The target, an antitoxin SocA-like Panacea domain-containing protein from Anaerovibrio (possibly a single domain of it), has the sequence: MDARKVADYIVNKYYITNPKLQNVLYFIQAKYLLELNKPCFEQTMEASSLGVVVTDVFNEYKEFEGGLIPHDGEEIPDIGDSSLIDEVVKQCNKKSLSQLRDIITRQDPWKKAYEKYQSEISLESMKEYFTN

The starting design, a 75-residue minibinder, has the sequence: SERFEIEAQMMIWELKELLKNLEEILELAEKDGNSEEAERKLEELKEEVVQFGKSLELFVEELAKDEEEEEEEEQ

Computed backbone of the complex, before any changes:
């Protein structure tokens, strides 16, 4: 699925900031790899000093800066079976952006990507980490 | 690079949010009966500032690495 469609679903059903959304996408991808052995979305995730960035999604919501992304009054997009996405978002919303970043930056998938000049967080490294 | 611009933008946004949170804590502390909640929120803010400092440290390291790479390529 396109990460922008996943993000559009999340930002219209839940209240979330752009920076937090980036890090929530990491956990959604991890959940899909663990439960379904396949990625949720096609875009790559990059390790950064601020956790995770999915550039296409980041750019879509830049105008709201670090604030909550408003619901635009449109209907919630239909993305099919959203059960894993909803589970992850609800869990992540119990934590702060800082707490999510602290978790991510301690995990091997992020650390391996970051040590290689902030490259792509590989799906292989995520599968290896989360399935053990 | 585009990633560094994104990181810098997010750091600016986070500093704005930290400031806003501190202003809100001050407002709570000025209201009777809310001093314990304000103190708890201030402790949470302290944790957020510590985490921001870690992110900033990583960002500074990224800038230093990029400078080293540019110098090596020019030699």
């Amino acid at each position: 699925m396109d990460a922008r469609k996943v993000a559009d679903y999340i930002v219209n059903k839940y209240y979330i900031t752009n920076p937090k959304l980036q890090n929530v996408l990491y956990f959604i991808q991890a959940k899909y790899l663990l439960e379904l052995n396949k990625p949720c979305f096609e875009q790559t995730m990059e390790a950064s000093s601020l956790g995770v960035v999915v550039t296409d999604v980041f750019n879509e919501y830049k105008e709201f800066e670090g604030g909550l992304i408003p619901h635009d009054g449109e209907e919630i997009p239909d993305i099919g079976d959203s059960s894993l996405i909803d589970e992850v978002v609800k869990q992540c919303n119990k934590k702060s952006l800082s707490q999510l970043r602290d978790i991510i930056t301690r995990q091997d998938p992020w650390k391996k990507a970051y040590e290689k000049y902030q490259s792509e967080i590989s799906l292989e490294s995520m599968k290896e980490y989360f399935t053990n | 690079s585009e990633r560094f611009e994104i990181e810098a933008q997010m750091m600016i946004w986070e500093l704005k949010e930290l400031l806003k949170n501190l202003e809100e804590i001050l407002e709570l502390a000025e209201k009777d009966g809310n001093s314990e909640e304000a103190e708890r929120k201030l402790e949470e803010l302290k944790e957020e500032v510590v985490q921001f400092g870690k992110s900033l440290e990583l960002f500074v390291e990224e800038l230093a690495k990029d400078e080293e790479e540019e110098e090596e390529e020019e030699q």

The site spans several target helices and loops. The binder's first helix lies across a nonpolar patch formed by the target's Pro19, Leu50, Val53 and Phe58, its second helix meets the target's Trp110, Tyr114 and Tyr117, and both reach target Ser49. All structures and outcomes described here are computational predictions, and none has been tested experimentally. Each trial modifies the current lead, initially the starting design, and its replacements are carried forward only if predicted binding improves.

## Trial 1: Glu2Arg

With Glu2Arg in the binder, predicted binding holds steady. Glu2 hydrogen-bonds to target Asn59, but the arginine variant cannot be placed reliably, so its contacts offer no explanation.

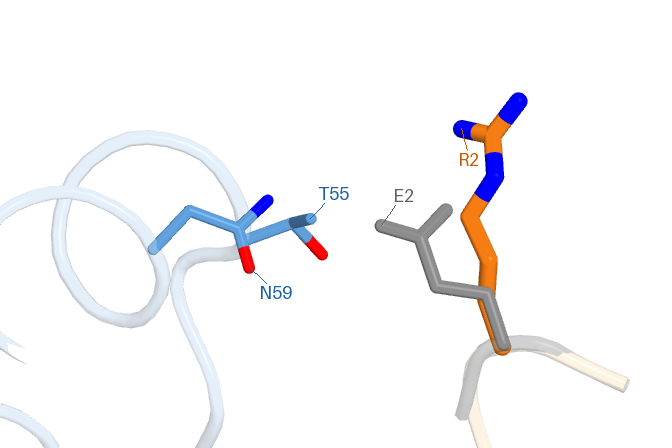
Glu2Arg beside target Thr55 and Asn59, with the old side chain in gray, the new one in orange and target residues in blue. Dashes in these pictures mark polar contacts in a single prediction; a bond that most other predictions lack is treated as absent in the text.

## Trial 2: Met11Phe

Relative to the current lead, Met11Phe is predicted to bind about equally well. Either side chain rests against target Leu50, suggesting that a ring adds little here. Elsewhere, binder Glu62 loses its hydrogen bond to target Tyr114.

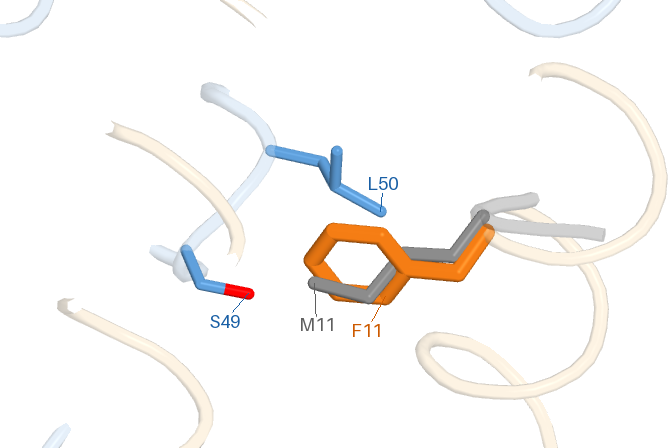
Met11Phe with target Ser49 and Leu50.

## Trial 3: Phe4Thr and Lys54Asp

Together, Phe4Thr and Lys54Asp leave computed binding essentially unaltered. Neither residue at position 4 makes a lasting target contact. Asp54 removes a positive charge near target Arg106, and binder Gln51 gains a hydrogen bond to the backbone of target Ser98, without evident net benefit.

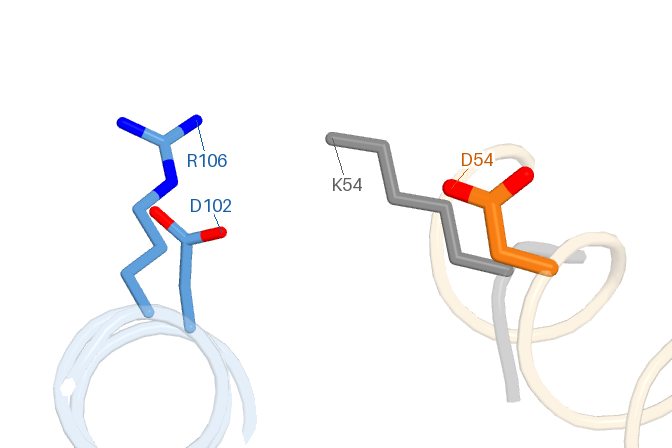
Lys54Asp with target Asp102 and Arg106.

## Trial 4: Met11Pro and Ser55Thr

With Met11Pro and Ser55Thr, predicted binding worsens. In the lead, Met11 touches target Leu50 and Ser55 hydrogen-bonds to the backbone of target Ser49; the variant has no dependable placement. Proline may disrupt the first helix, or threonine's extra methyl may crowd the target loop.

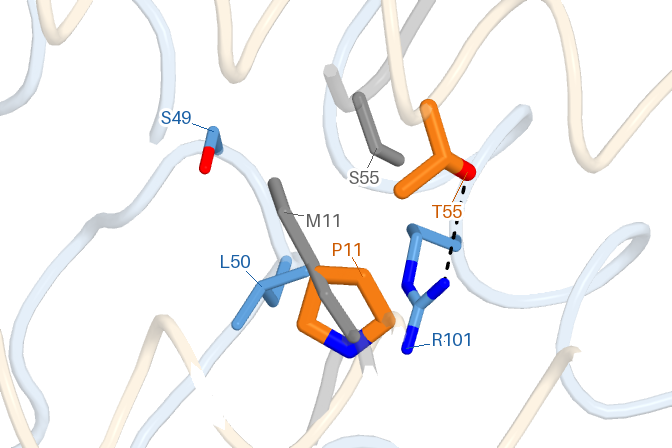
Ser55Thr and Met11Pro with target Ser49, Leu50 and Arg101.

## Trial 5: Met10Leu and Glu62Lys

Compared with the current lead, the design carrying Met10Leu and Glu62Lys is predicted to bind far better, and it becomes the new lead. Leu10 covers the same target residues as methionine: Pro19, Leu50 and Phe58. Binder Lys62 stays against target Tyr114 but exchanges glutamate's hydrogen bonds to target Ser49, Tyr114 and Gln118 for bonds to the backbone of Tyr114 and Lys116. Binder Glu7 also gains a hydrogen bond to target Ser48, and binder Trp13 meets the target's own Lys62.

The less flexible leucine may fit the patch better, and lysine can donate hydrogen bonds to backbone carbonyls, but the two contributions cannot be separated.

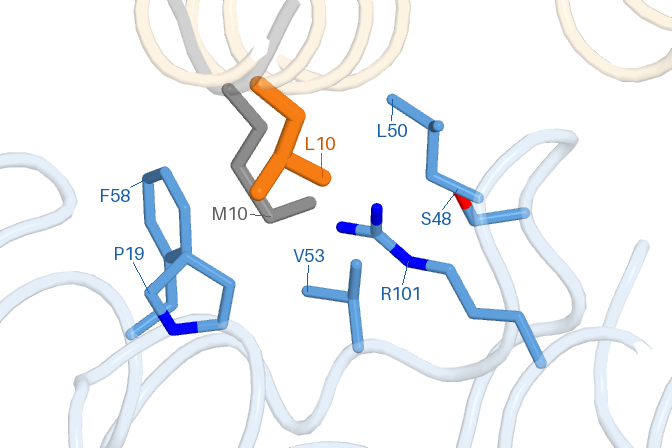
Met10Leu among target Pro19, Leu50, Val53 and Phe58.

## Trial 6: Leu58Ile

In this binder, Leu58Ile reduces modelled binding. Isoleucine preserves the packing against target Ser49, Trp110 and Tyr114 and the backbone hydrogen bond to Tyr114. Binder Lys62, however, loses its bond to target Lys116, so branching nearer the backbone may subtly shift the helix.

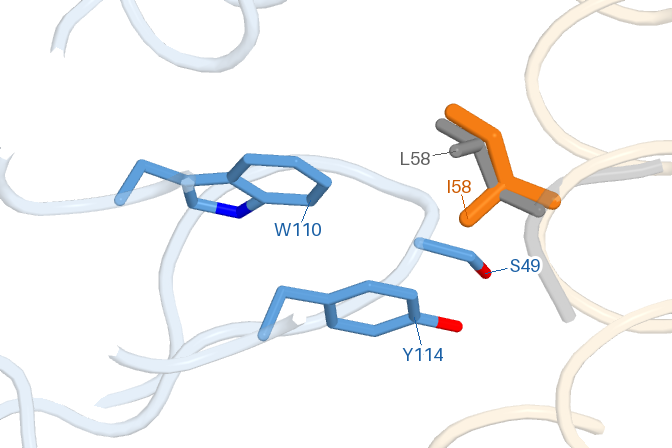
Leu58Ile with target Ser49, Trp110 and Tyr114.

## Trial 7: Leu10Gln and Leu58Val

With Leu10Gln and Leu58Val, predicted binding worsens sharply. Both leucines occupy largely nonpolar target surfaces, and without them no reliable complex emerges. A polar amide plausibly suits the patch around target Phe58 poorly, while valine may be too short for the surface at target Trp110.

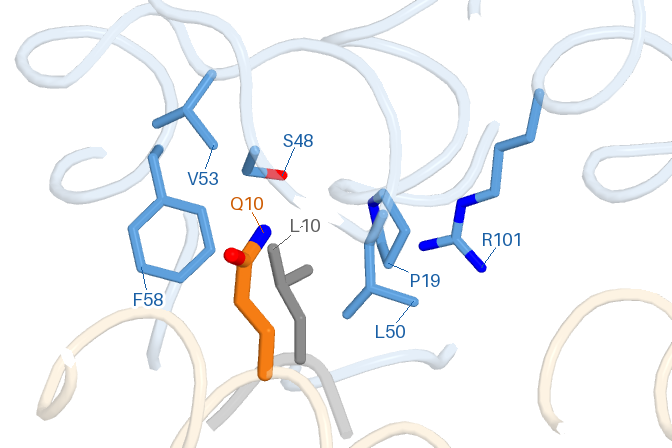
Leu10Gln among target Pro19, Leu50, Val53 and Phe58.

## Trial 8: Glu48Pro, Leu58Glu and Lys62Met

Against the current lead, Glu48Pro with Leu58Glu and Lys62Met is expected to bind worse. Position 48 only grazes target Ser98, before and after. Glu58 retains target Tyr114 but loses Ser49 and Trp110, and Met62 rests on target Gln118 without lysine's hydrogen bonds. Binder Leu10 also leaves target Leu50. These losses, or proline's strain on the helix, apparently outweigh new contacts from binder Arg3 and Gln51.

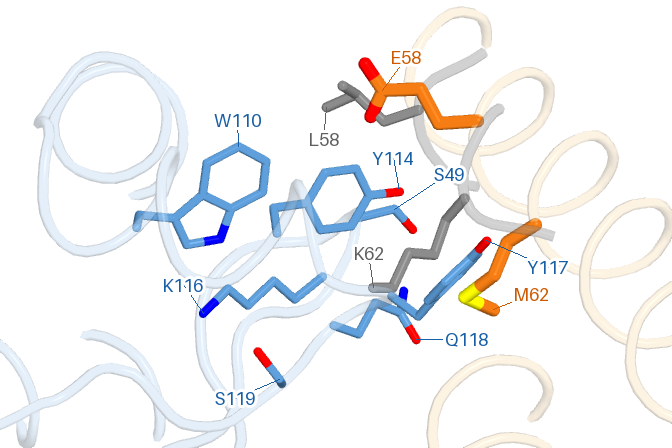
Lys62Met and Leu58Glu with target Ser49, Trp110, Tyr114 and Gln118.

## Trial 9: Ser55Asp and Leu58Ile

Combining Ser55Asp and Leu58Ile greatly reduces predicted binding. The lead's contacts around target Ser49 and Trp110 give way to an uncertain arrangement. Since Leu58Ile alone costs less, aspartate probably adds to the damage, perhaps because it is larger than serine and lacks its hydrogen-bond donor.

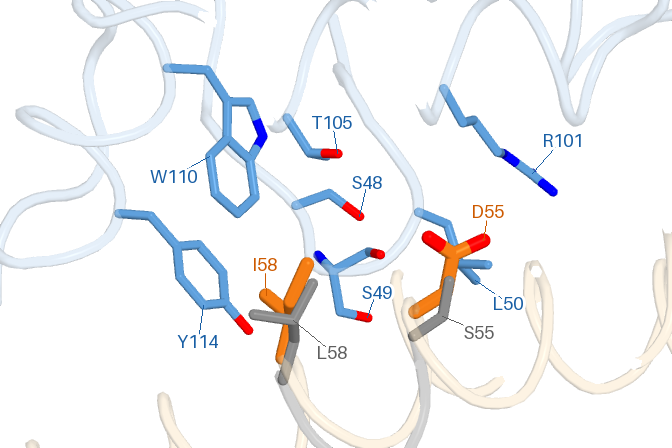
Leu58Ile and Ser55Asp, superimposed on the earlier design's pose, with target Ser49, Arg101, Trp110 and Tyr114.

## Trial 10: Lys62Leu

With Lys62Leu in the binder, computed binding declines. Leucine still lies against target Tyr114, but its side chain cannot hydrogen-bond to the backbone there or at target Lys116. Lysine's charged tip therefore seems useful in this lead.

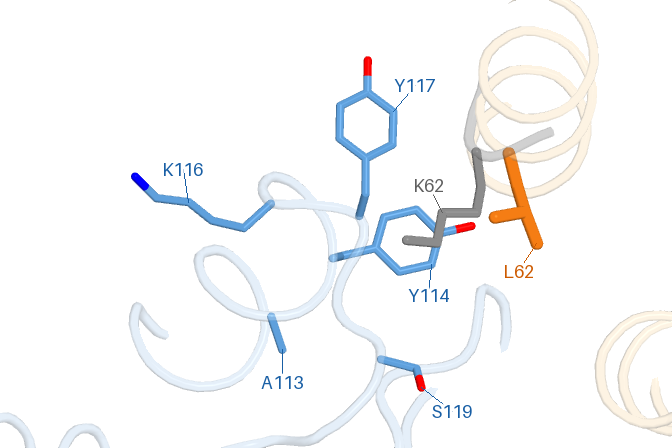
Lys62Leu with target Tyr114, Lys116 and Tyr117.

## Trial 11: Ser55Glu and Phe59Lys

Relative to the current lead, Ser55Glu with Phe59Lys is predicted to bind far worse. Ser55 originally fits against target Ser49 and Leu50, and Phe59 brushes target Ser49 and Tyr114; the variant's position is unresolved. Long, charged side chains may be hard to accommodate here, although either replacement could be responsible.

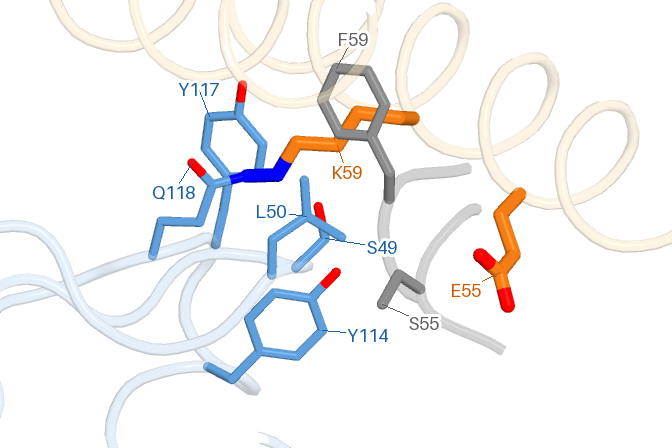
Phe59Lys and Ser55Glu with target Ser49, Leu50 and Tyr114.

## Trial 12: Gln51Ser

In this binder, Gln51Ser boosts predicted binding and is carried forward. Glutamine merely leans on target Asp102, whereas serine hydrogen-bonds to both Asp102 and its neighbour Arg101. Binder Ser55 also gains a bond to Arg101. The shorter side chain appears to let a polar network form around this arginine.

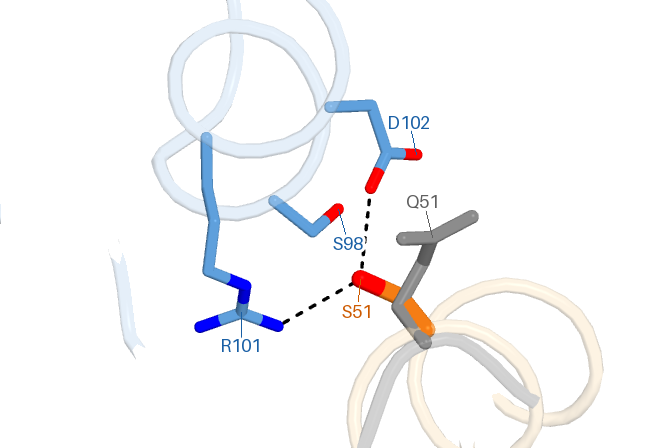
Gln51Ser with target Ser98, Arg101 and Asp102.

## Trial 13: Ile6Arg, Leu58Pro and Glu70Arg

With Ile6Arg, Leu58Pro and Glu70Arg, modelled binding falls steeply. Arg6 keeps isoleucine's contacts with target Val53 and Phe58 and adds a salt bridge to Glu46, while position 70 loses a marginal contact with target Tyr117. Pro58 retains only its packing against target Tyr114, and binder Ser55 parts from target Ser49 and Leu50. Proline may well distort the second helix, though its effect is not isolated.

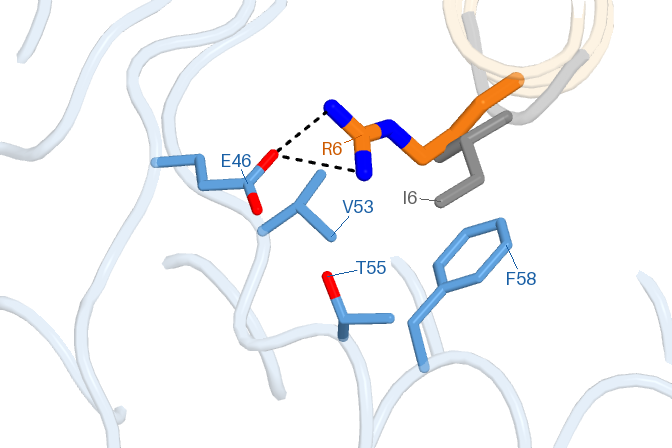
Ile6Arg with target Glu46, Val53 and Phe58.

## Trial 14: Gln9Asn, Ser51Glu and Lys62Pro

Compared with the current lead, Gln9Asn with Ser51Glu and Lys62Pro is expected to bind far worse. Position 9 remains peripheral. Glu51 brings a negative charge beside target Asp102, and the serine hydrogen bonds to target Arg101 disappear. Pro62 gives up lysine's bonds to target Tyr114, Lys116 and Ser119. Repulsion and helix disruption are both plausible causes.

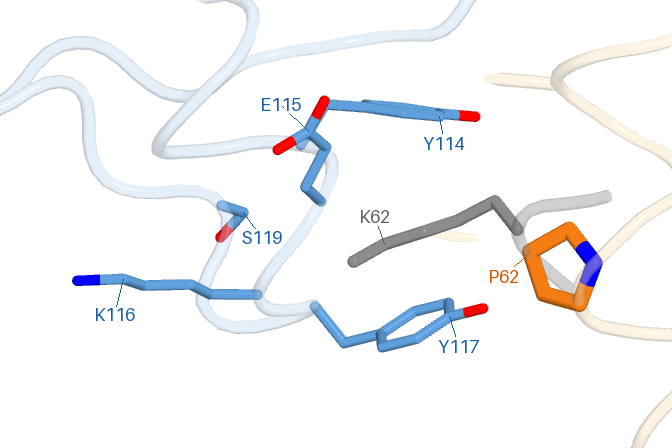
Lys62Pro with target Tyr114, Lys116 and Ser119.

## Trial 15: Arg3Met, Gln9Glu and Lys65Arg

Together, Arg3Met, Gln9Glu and Lys65Arg strengthen predicted binding, and all three enter the lead. Met3 trades hydrogen bonds with target Tyr117 and Ser119 for packing against Glu46 and Val53. Glu9 turns a glancing contact with target Lys62 into a salt bridge, and Arg65 bonds to the target backbone at Tyr114 instead of Glu115.

Binder Phe59 now settles against target Ser49, while binder Lys62 loses its bonds to the target backbone and Glu7 its bond to target Ser48. Added packing and charge pairing may outweigh these losses, but no single replacement can be credited.

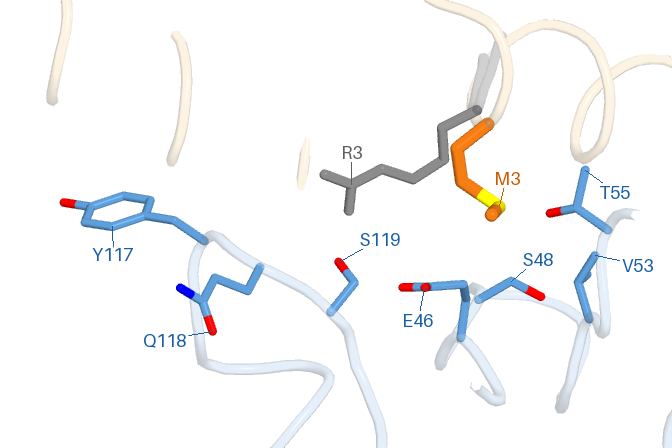
Arg3Met with target Glu46, Val53, Tyr117 and Ser119.

## Trial 16: Glu14Tyr, Phe59Ser and Glu69Trp

With Glu14Tyr, Phe59Ser and Glu69Trp, predicted binding worsens. Tyr14 contacts target Leu50 in place of a salt bridge to target Arg101, which also loses its bond to binder Ser51. Ser59 swaps packing for hydrogen bonds to target Ser49 and Tyr114, and Trp69 touches target Tyr117 without glutamate's hydrogen bond. The depleted network around Arg101 is one possible explanation.

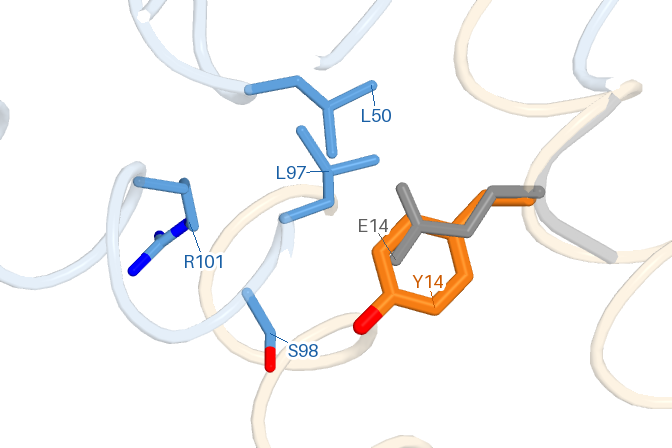
Glu14Tyr with target Leu50, Leu97 and Arg101.

## Trial 17: Glu2Arg, Met11Phe and Phe52Tyr

Against the current lead, Glu2Arg with Met11Phe and Phe52Tyr is predicted to bind much the same. Phe11 takes over methionine's contact with target Leu50, while positions 2 and 52 still only skim target Thr55 and Arg101, respectively.

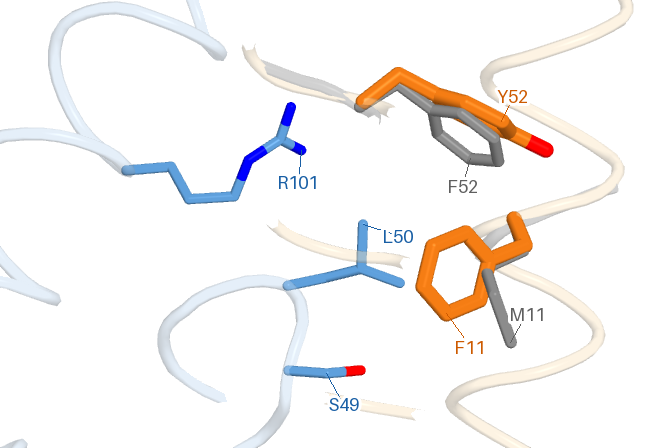
Met11Phe and Phe52Tyr with target Ser49, Leu50 and Arg101.

## Trial 18: Ser55Gln

In this binder, Ser55Gln severely reduces computed binding. Glutamine touches target Ser49, Leu50 and Arg101 but makes neither of serine's hydrogen bonds, and binder Phe59 loses contact with Ser49. Because glutamine is neutral, size and hydrogen-bond geometry seem to matter even without charge, consistent with the threonine, aspartate and glutamate variants.

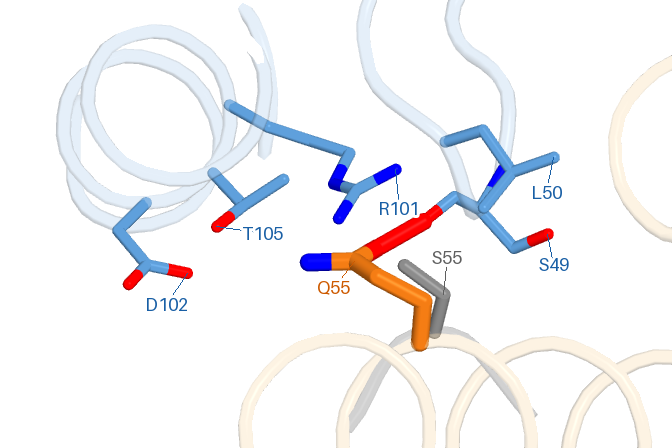
Ser55Gln with target Ser49, Leu50 and Arg101.

## Trial 19: Glu2Arg

With Glu2Arg alone in the current lead, predicted binding stays level. Glutamate scarcely reaches target Thr55 and Asn59, and arginine finds no consistent partner, suggesting that this position contributes little.

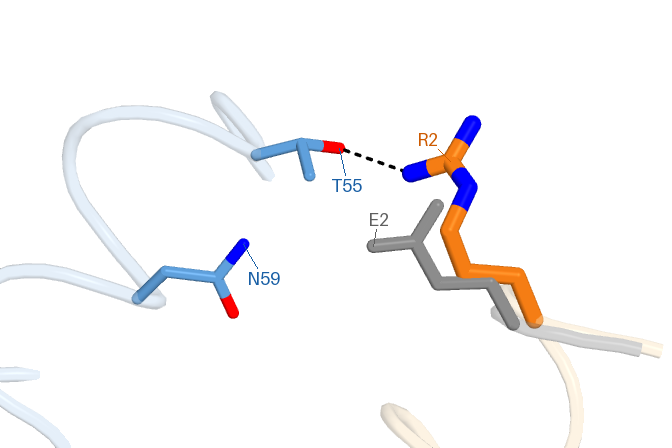
Glu2Arg with target Thr55 and Asn59.

## The resulting design

The best design overall comes from trial 15 and carries Arg3Met, Gln9Glu, Met10Leu, Gln51Ser, Glu62Lys and Lys65Arg. It is predicted to bind far better than the starting design, with a confidently modelled interface.

Its sequence is: SEMFEIEAELMIWELKELLKNLEEILELAEKDGNSEEAERKLEELKEEVVSFGKSLELFVEKLARDEEEEEEEEQ

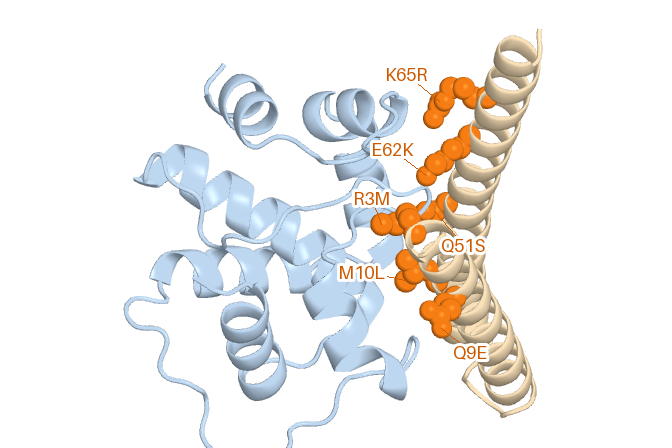
The final complex, with the target in pale blue, the binder in pale orange and side chains that differ from the start as orange spheres.

On the binder's first helix, the predictions favor a nonpolar face of Met3, Ile6, Leu10 and Trp13 over the patch around target Leu50, Val53 and Phe58. Polar partners border it: binder Glu7 hydrogen-bonds to target Ser49, and binder Glu9, Glu14 and Lys16 pair with target Lys62, Arg101 and Glu65, respectively. These preferences rest on modelled contacts and combined replacements. Position 2 tolerates either charge, and position 11 accepts methionine or phenylalanine.

On the second helix, single replacements give firmer evidence. The predictions favor small hydrogen-bonding serines at 51 and especially 55, facing target Ser49, Arg101 and Asp102, and leucine at 58 against target Trp110 and Tyr114. Lysine is preferred to leucine at 62, although in the final design it is binder Arg65 that bonds to the backbone of target Tyr114. The predictions argue against larger side chains at 55, beta-branched or charged ones at 58 and, less directly, a polar residue at 10, an acid at 51 or proline within either helix.